Mutating a nanobody against bacteriohemerythrin

The target is bacteriohemerythrin from an uncultured Methanospirillum species.

Target sequence: MYKSSIEMPFIVWDDLYNIGVPAIDEQHKQIVSIANRMLEALMQQKATREIPFILREMGTYADTHFRTEEEYMEKAEFPGLEDHKSLHQEFREKVARFQQKLEANDPSLTAELTIFLTTWVTEHFSMIDHQYVPALKAAGLIT

Starting nanobody: EVQLVESGGGLVQAGGSLRLSCVASGINIGGYLTAWYRQPPGNERDWVATIVRDVTLYADSVKGRFTVSRDNAKNTLYLQMNSLEPEDTATYYCWDLRHRIWGQGTLVTVSS

Folding the sequences together gives this model.
């Protein structure tokens, strides 16, 4: 079966999502890609097969991205750093809980993971990460 | 202009039913993720149900009682709510992933 000529992601990258730090922007694109893969797996009725890989990738994202973001916020002396770290910790705790649900064959996992991941991607970029942009500019870390 | 407008809320007795509507304008909701959320009085917004193209997902608290559906010809998302309980009392909102917009909400009050 050939692929459709109309193959559009559920979450389309918007240039307004860019923070201006290449590493951060690339990591944001990674989690958008993960969210789109979750939604595609759901549509193809392959979610059960894909969720273990998606959770592993979410863990890798958290390990790399949160460290990078926190280092930039610290360099910039962003006053909201501790609040932002708390959101990152909540993400890590959620991933751990999803892993426990996977091991337990909990029937709620697919729905909860889908909503969490899509909410994280769409709300985190537009509200939370832009809060530190002025501090990065003031510190000369971005233009 | 892109808008989502909810309607169909009201006062209903426990065990009753309501059907909520969310009419979209300026966008086509037929190909993307659209969801219902609710905000109980004095509480945070909770996810209720989602439709992604032809797949439906439900929160455990509403499974078997609520049904989300879509009428593409009317560009409208529906939430059929059966066997309502006082805990279902909330303002109900629809949400569209692609445009990241919320409706203004419709109040549902379930009396005992």

All structures here, and all verdicts on whether a mutation helps or hurts binding, are computed rather than measured.

The first trial changes Arg100 to Thr in CDR3, giving a weaker predicted binder than the parent, meaning the best design so far. The arginine lies against target Tyr17, whereas the threonine variant cannot be placed on the target with confidence. A short, branched side chain probably cannot cover an aromatic ring as arginine does. Arg100 stays.

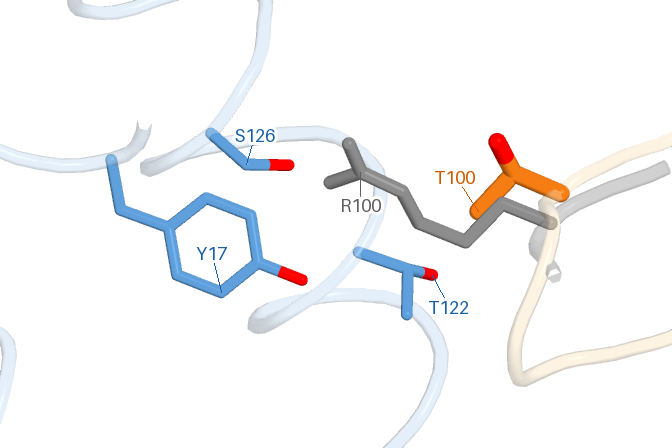
Arg100 to Thr near target Tyr17, Thr122 and Ser126, with the old side chain gray, the new one orange and target residues blue. These views use one predicted model apiece and draw its polar contacts as dashes; the discussion ignores those that don't recur across predictions.

Arg53 to Ser, in CDR2, leaves the predicted hold on the target looser. The arginine rests on target Phe10 and Met43, and with serine no reliable binding geometry emerges. That does not establish whether the lost packing or serine itself is responsible. The parent is unchanged.

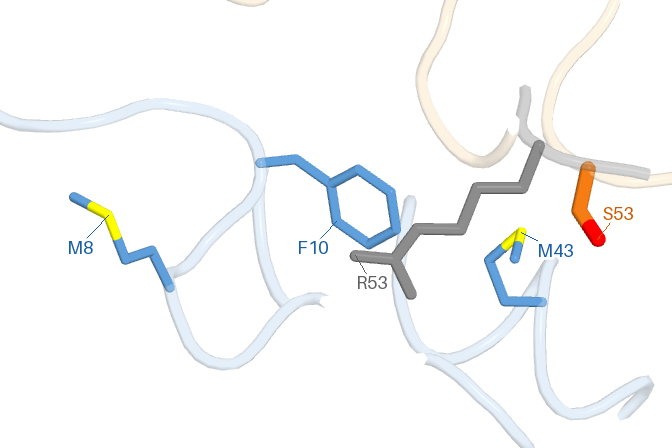
Arg53 to Ser, with target Met8, Phe10 and Met43.

With Arg98 changed to Ser in CDR3, the nanobody is expected to bind less readily. Arg98 packs against target Met8, while the variant's placement is uncertain. Serine may be too short to reach this target loop, and the mutation is dropped.

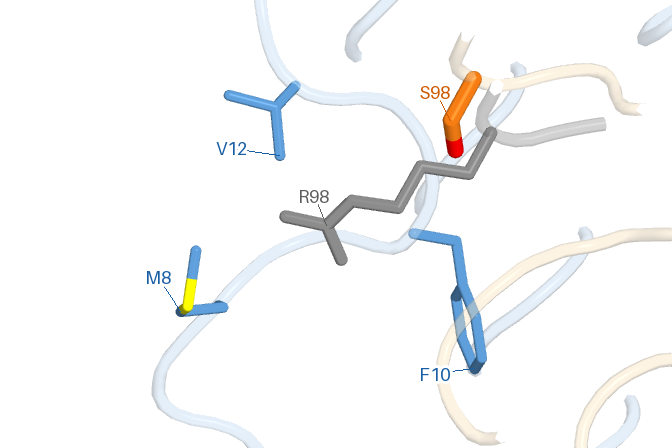
Arg98 to Ser, with target Met8, Phe10 and Val12.

The Tyr32 to Trp variant, in CDR1, is modelled as a compromised binder. Tyrosine only grazes target Met8 and Phe10, and tryptophan yields no convincing complex. A larger ring may be hard to accommodate beside this loop. The starting design remains the parent.

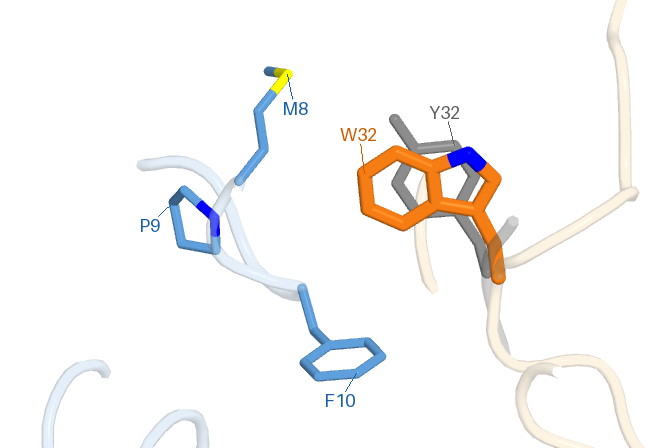
Tyr32 to Trp, with target Met8, Pro9 and Phe10.

The Arg53 to Gly mutation greatly enhances predicted affinity. Where arginine packs against target Phe10 and Met43, glycine merely brushes Met43, so the contacts do not explain the gain. Nor does small size alone, given the result with serine. Glycine can adopt backbone angles that other residues find costly, which may let CDR2 settle better. This variant becomes the parent.

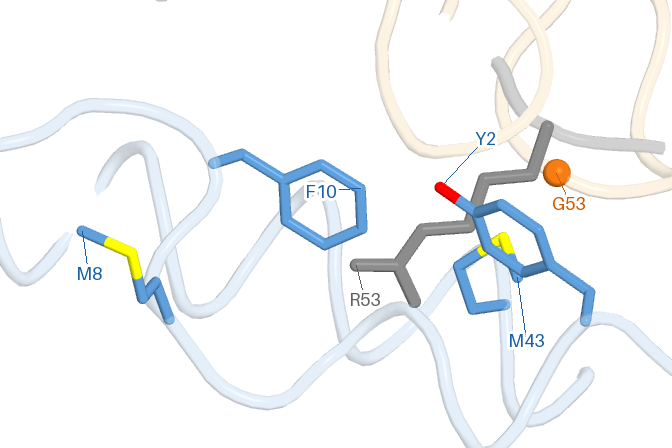
Arg53 to Gly, with target Tyr2, Met8, Phe10 and Met43.

In predicted binding, the Tyr32 to Gly variant is improved. In this parent the tyrosine makes only glancing contact with target Ser5 and Phe10, and glycine keeps a light touch on Phe10. Together with the tryptophan result, this suggests that a ring here adds little and may get in the way. Gly32 is carried forward alongside Gly53.

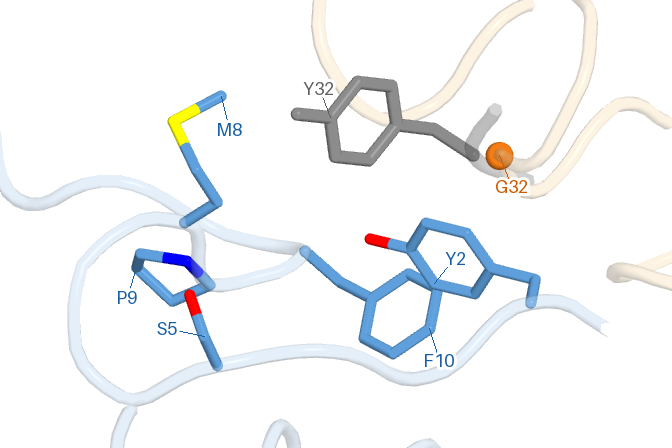
Tyr32 to Gly, with target Tyr2, Ser5, Met8, Pro9 and Phe10.

Changing Val52 to Leu in CDR2 gives a stronger predicted binder than the parent. Valine sits against target Phe10 and Met43, and leucine keeps both while also reaching Leu39. One more carbon, with the branch farther from the backbone, appears to fill this hydrophobic patch more completely. Leu52 joins the two glycines in the parent.

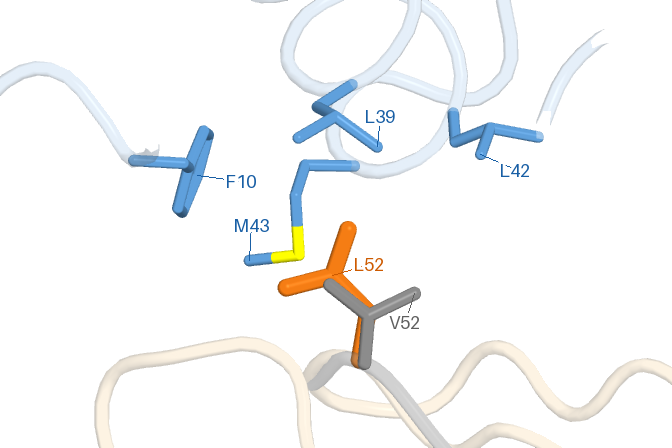
Val52 to Leu, with target Phe10, Leu39, Leu42 and Met43.

Leu97 to Ile, in CDR3, loosens the modelled grip on the target. Leucine packs against target Ile11, and isoleucine retains that contact and adds Thr118 and Thr122, so lost contacts cannot account for the result. Branching next to the backbone might suit the nanobody loop less well. Leu97 is kept.

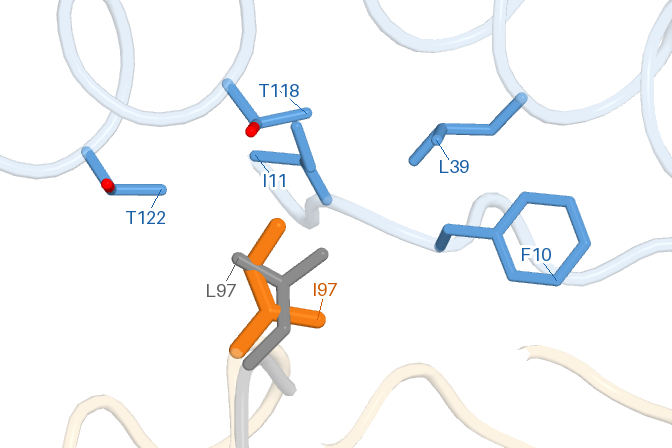
Leu97 to Ile, with target Phe10, Ile11, Leu39, Thr118 and Thr122.

With Arg100 changed to Pro, the nanobody is predicted to bind far less readily. In the current parent, the arginine hydrogen bonds to target Tyr17 and lies against both Tyr17 and Thr122. The proline variant has no dependable placement. Proline cannot donate a hydrogen bond and also restricts the backbone, and either could matter. The mutation is discarded.

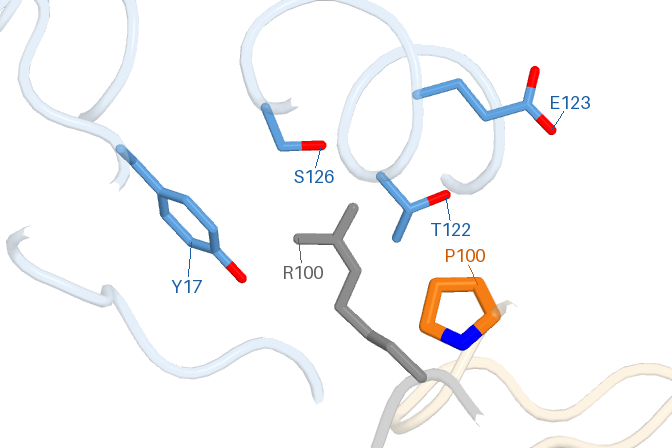
Arg100 to Pro, with target Tyr17, Thr122, Glu123 and Ser126.

The Leu52 to Tyr variant behaves in the prediction as a severely compromised binder. Leucine fits among target Phe10, Leu39 and Met43, but with tyrosine the complex is poorly defined. The rigid ring is probably too large, and its hydroxyl may lack a partner among these nonpolar side chains. The parent keeps leucine.

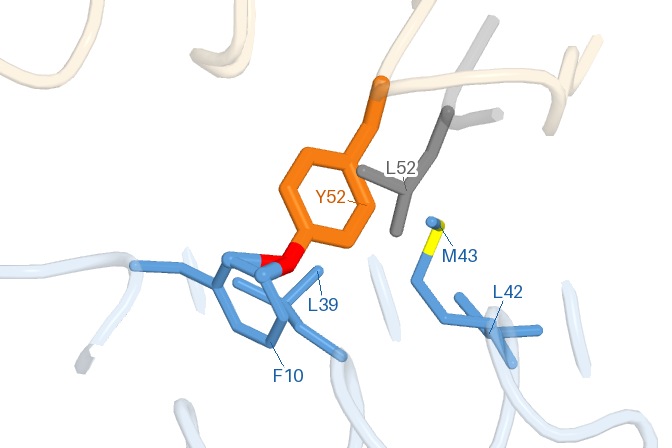
Leu52 to Tyr, with target Phe10, Leu39, Leu42 and Met43.

The Leu57 to Phe mutation, in CDR2, sharply reduces computed affinity. Leucine rests on Ala111 and Thr114 along a target helix, and the phenylalanine variant finds no trustworthy arrangement. Both side chains are hydrophobic, so the likely problem is shape, with a broad, flat ring fitting poorly against the helix. Leu57 stays.

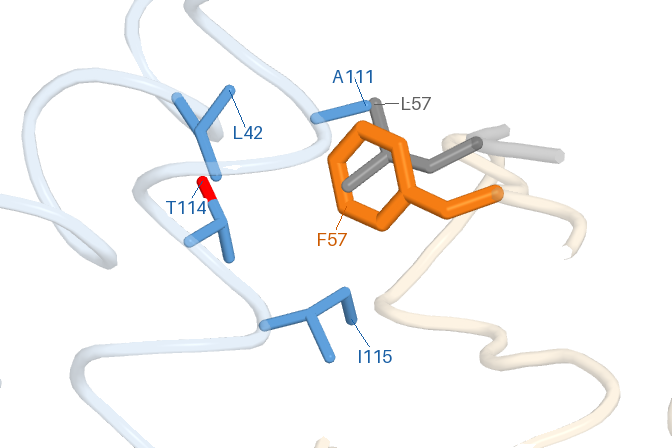
Leu57 to Phe, with target Leu42, Ala111, Thr114 and Ile115.

As for Arg98 to Gly, predicted binding is impaired. In this parent the arginine hydrogen bonds to the backbone of target Pro9, whereas glycine only skims Phe10. Losing a long donor that can reach the backbone carbonyl plausibly explains the drop. Arg98 is retained.

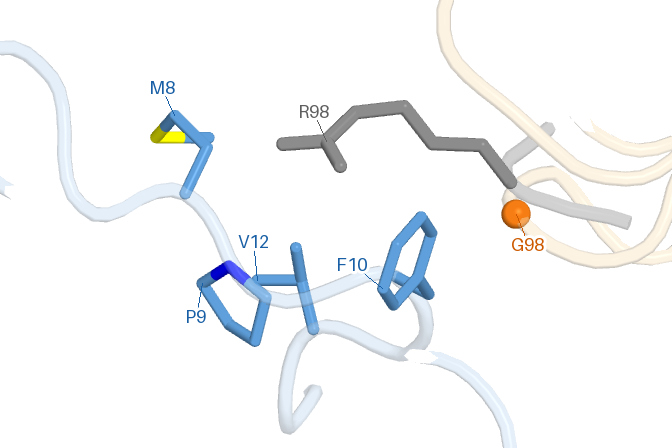
Arg98 to Gly, with target Met8, Pro9, Phe10 and Val12.

Changing Leu52 to Gly gives a much weaker predicted binder than the parent. It removes the side chain that meets target Phe10, Leu39 and Met43, and how the variant would sit is unclear. The hydrophobic patch is presumably left unfilled. The parent stands.

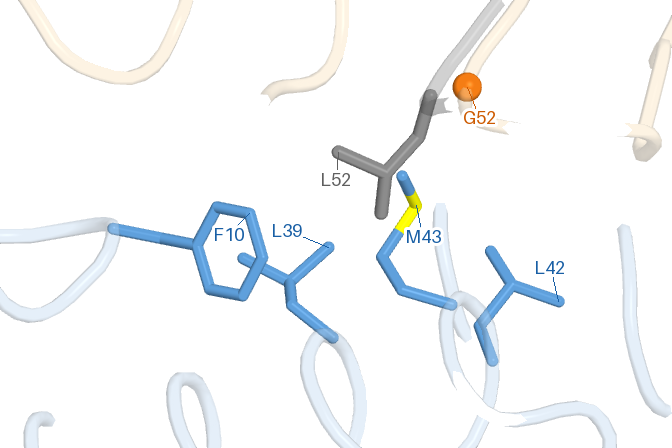
Leu52 to Gly, with target Phe10, Leu39, Leu42 and Met43.

Leu52 to Asp leaves the expected hold on the target far looser. In place of leucine's packing with target Phe10, Leu39 and Met43, there is no credible bound structure. Aspartate branches much as leucine does, but burying its charge in a greasy patch probably costs too much in lost hydration. It is not adopted.

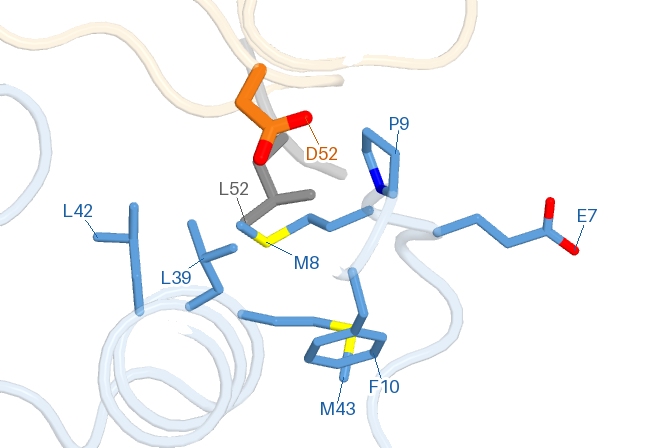
Leu52 to Asp, with target residues including Phe10, Leu39, Leu42 and Met43.

With Val55 changed to Trp in CDR2, the nanobody is modelled to bind much less readily. Valine is only in marginal contact with target Leu42, and the tryptophan variant cannot be positioned reliably. A light contact need not mean spare room, and the bulky indole may crowd the target or distort CDR2. Val55 remains.

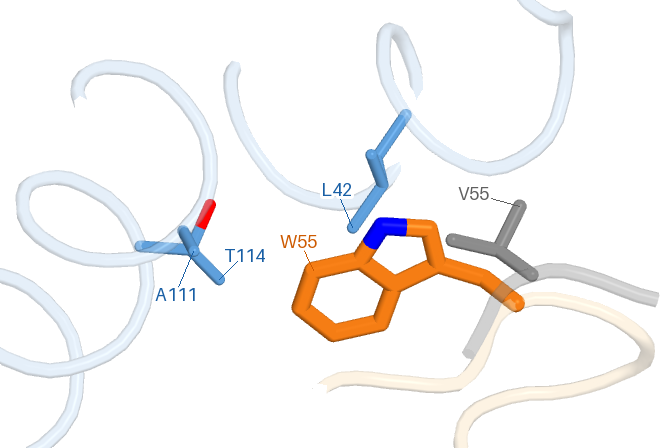
Val55 to Trp, with target Leu42, Ala111 and Thr114.

The Arg98 to Ile variant comes out of the prediction as a badly compromised binder. Isoleucine's side chain cannot replace the hydrogen bond to the backbone of target Pro9, and the variant's binding mode is unresolved. With serine and glycine also faring worse, the position seems to need arginine's reach and polar tip. This mutation is set aside.

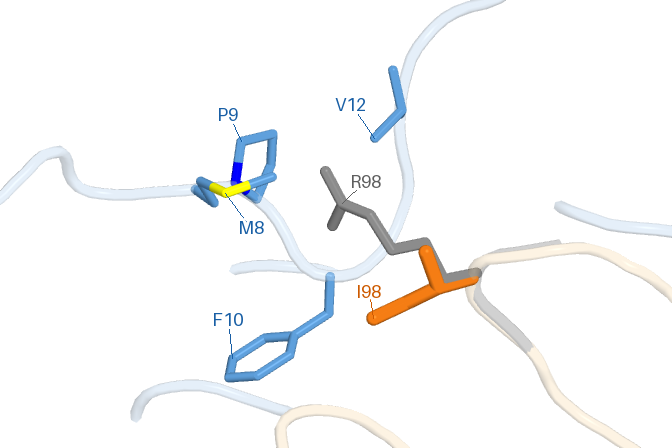
Arg98 to Ile laid onto the parent's pose, with target Met8, Pro9, Phe10 and Val12.

The best design overall combines Tyr32 to Gly, Val52 to Leu and Arg53 to Gly. It is predicted to bind far better than the starting nanobody, and its interface is modelled with confidence.

Final nanobody: EVQLVESGGGLVQAGGSLRLSCVASGINIGGGLTAWYRQPPGNERDWVATILGDVTLYADSVKGRFTVSRDNAKNTLYLQMNSLEPEDTATYYCWDLRHRIWGQGTLVTVSS

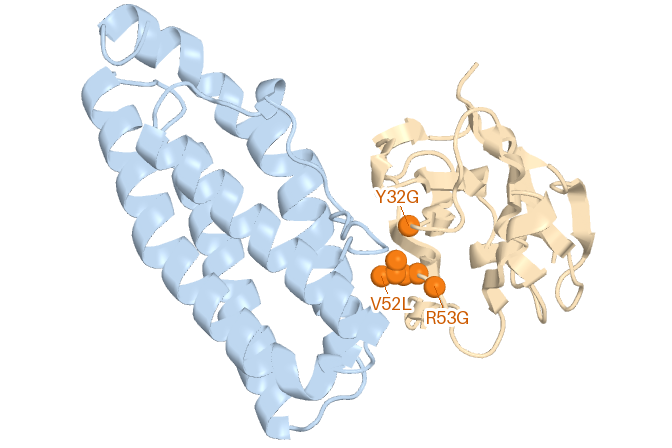
The whole final complex, with the target pale blue, the nanobody pale orange and the side chains that differ from the start as orange spheres.

Against this target, the predictions favor hydrophobic side chains of closely matched size. Nanobody position 52 does best with leucine against target Phe10, Leu39 and Met43. Valine serves less well, and glycine, tyrosine and aspartate are far worse. Leucine is also preferred over phenylalanine at 57, against target Ala111 and Thr114, and over isoleucine at 97, against target Ile11. Nanobody Leu33 and Trp47 add packing with target Leu39 and Ile115 respectively, though neither is varied here. Nanobody Asp60, which sits near the like-charged target Glu112, is also untested.

In CDR3, the predictions favor keeping two long hydrogen bond donors, Arg98 for the backbone of target Pro9 and Arg100 for target Tyr17. They favor glycine at nanobody positions 32 and 53, and serine is no substitute at 53. They argue against shortening either CDR3 arginine, putting a negative charge at 52, or adding aromatic bulk at 32, 52, 55 or 57.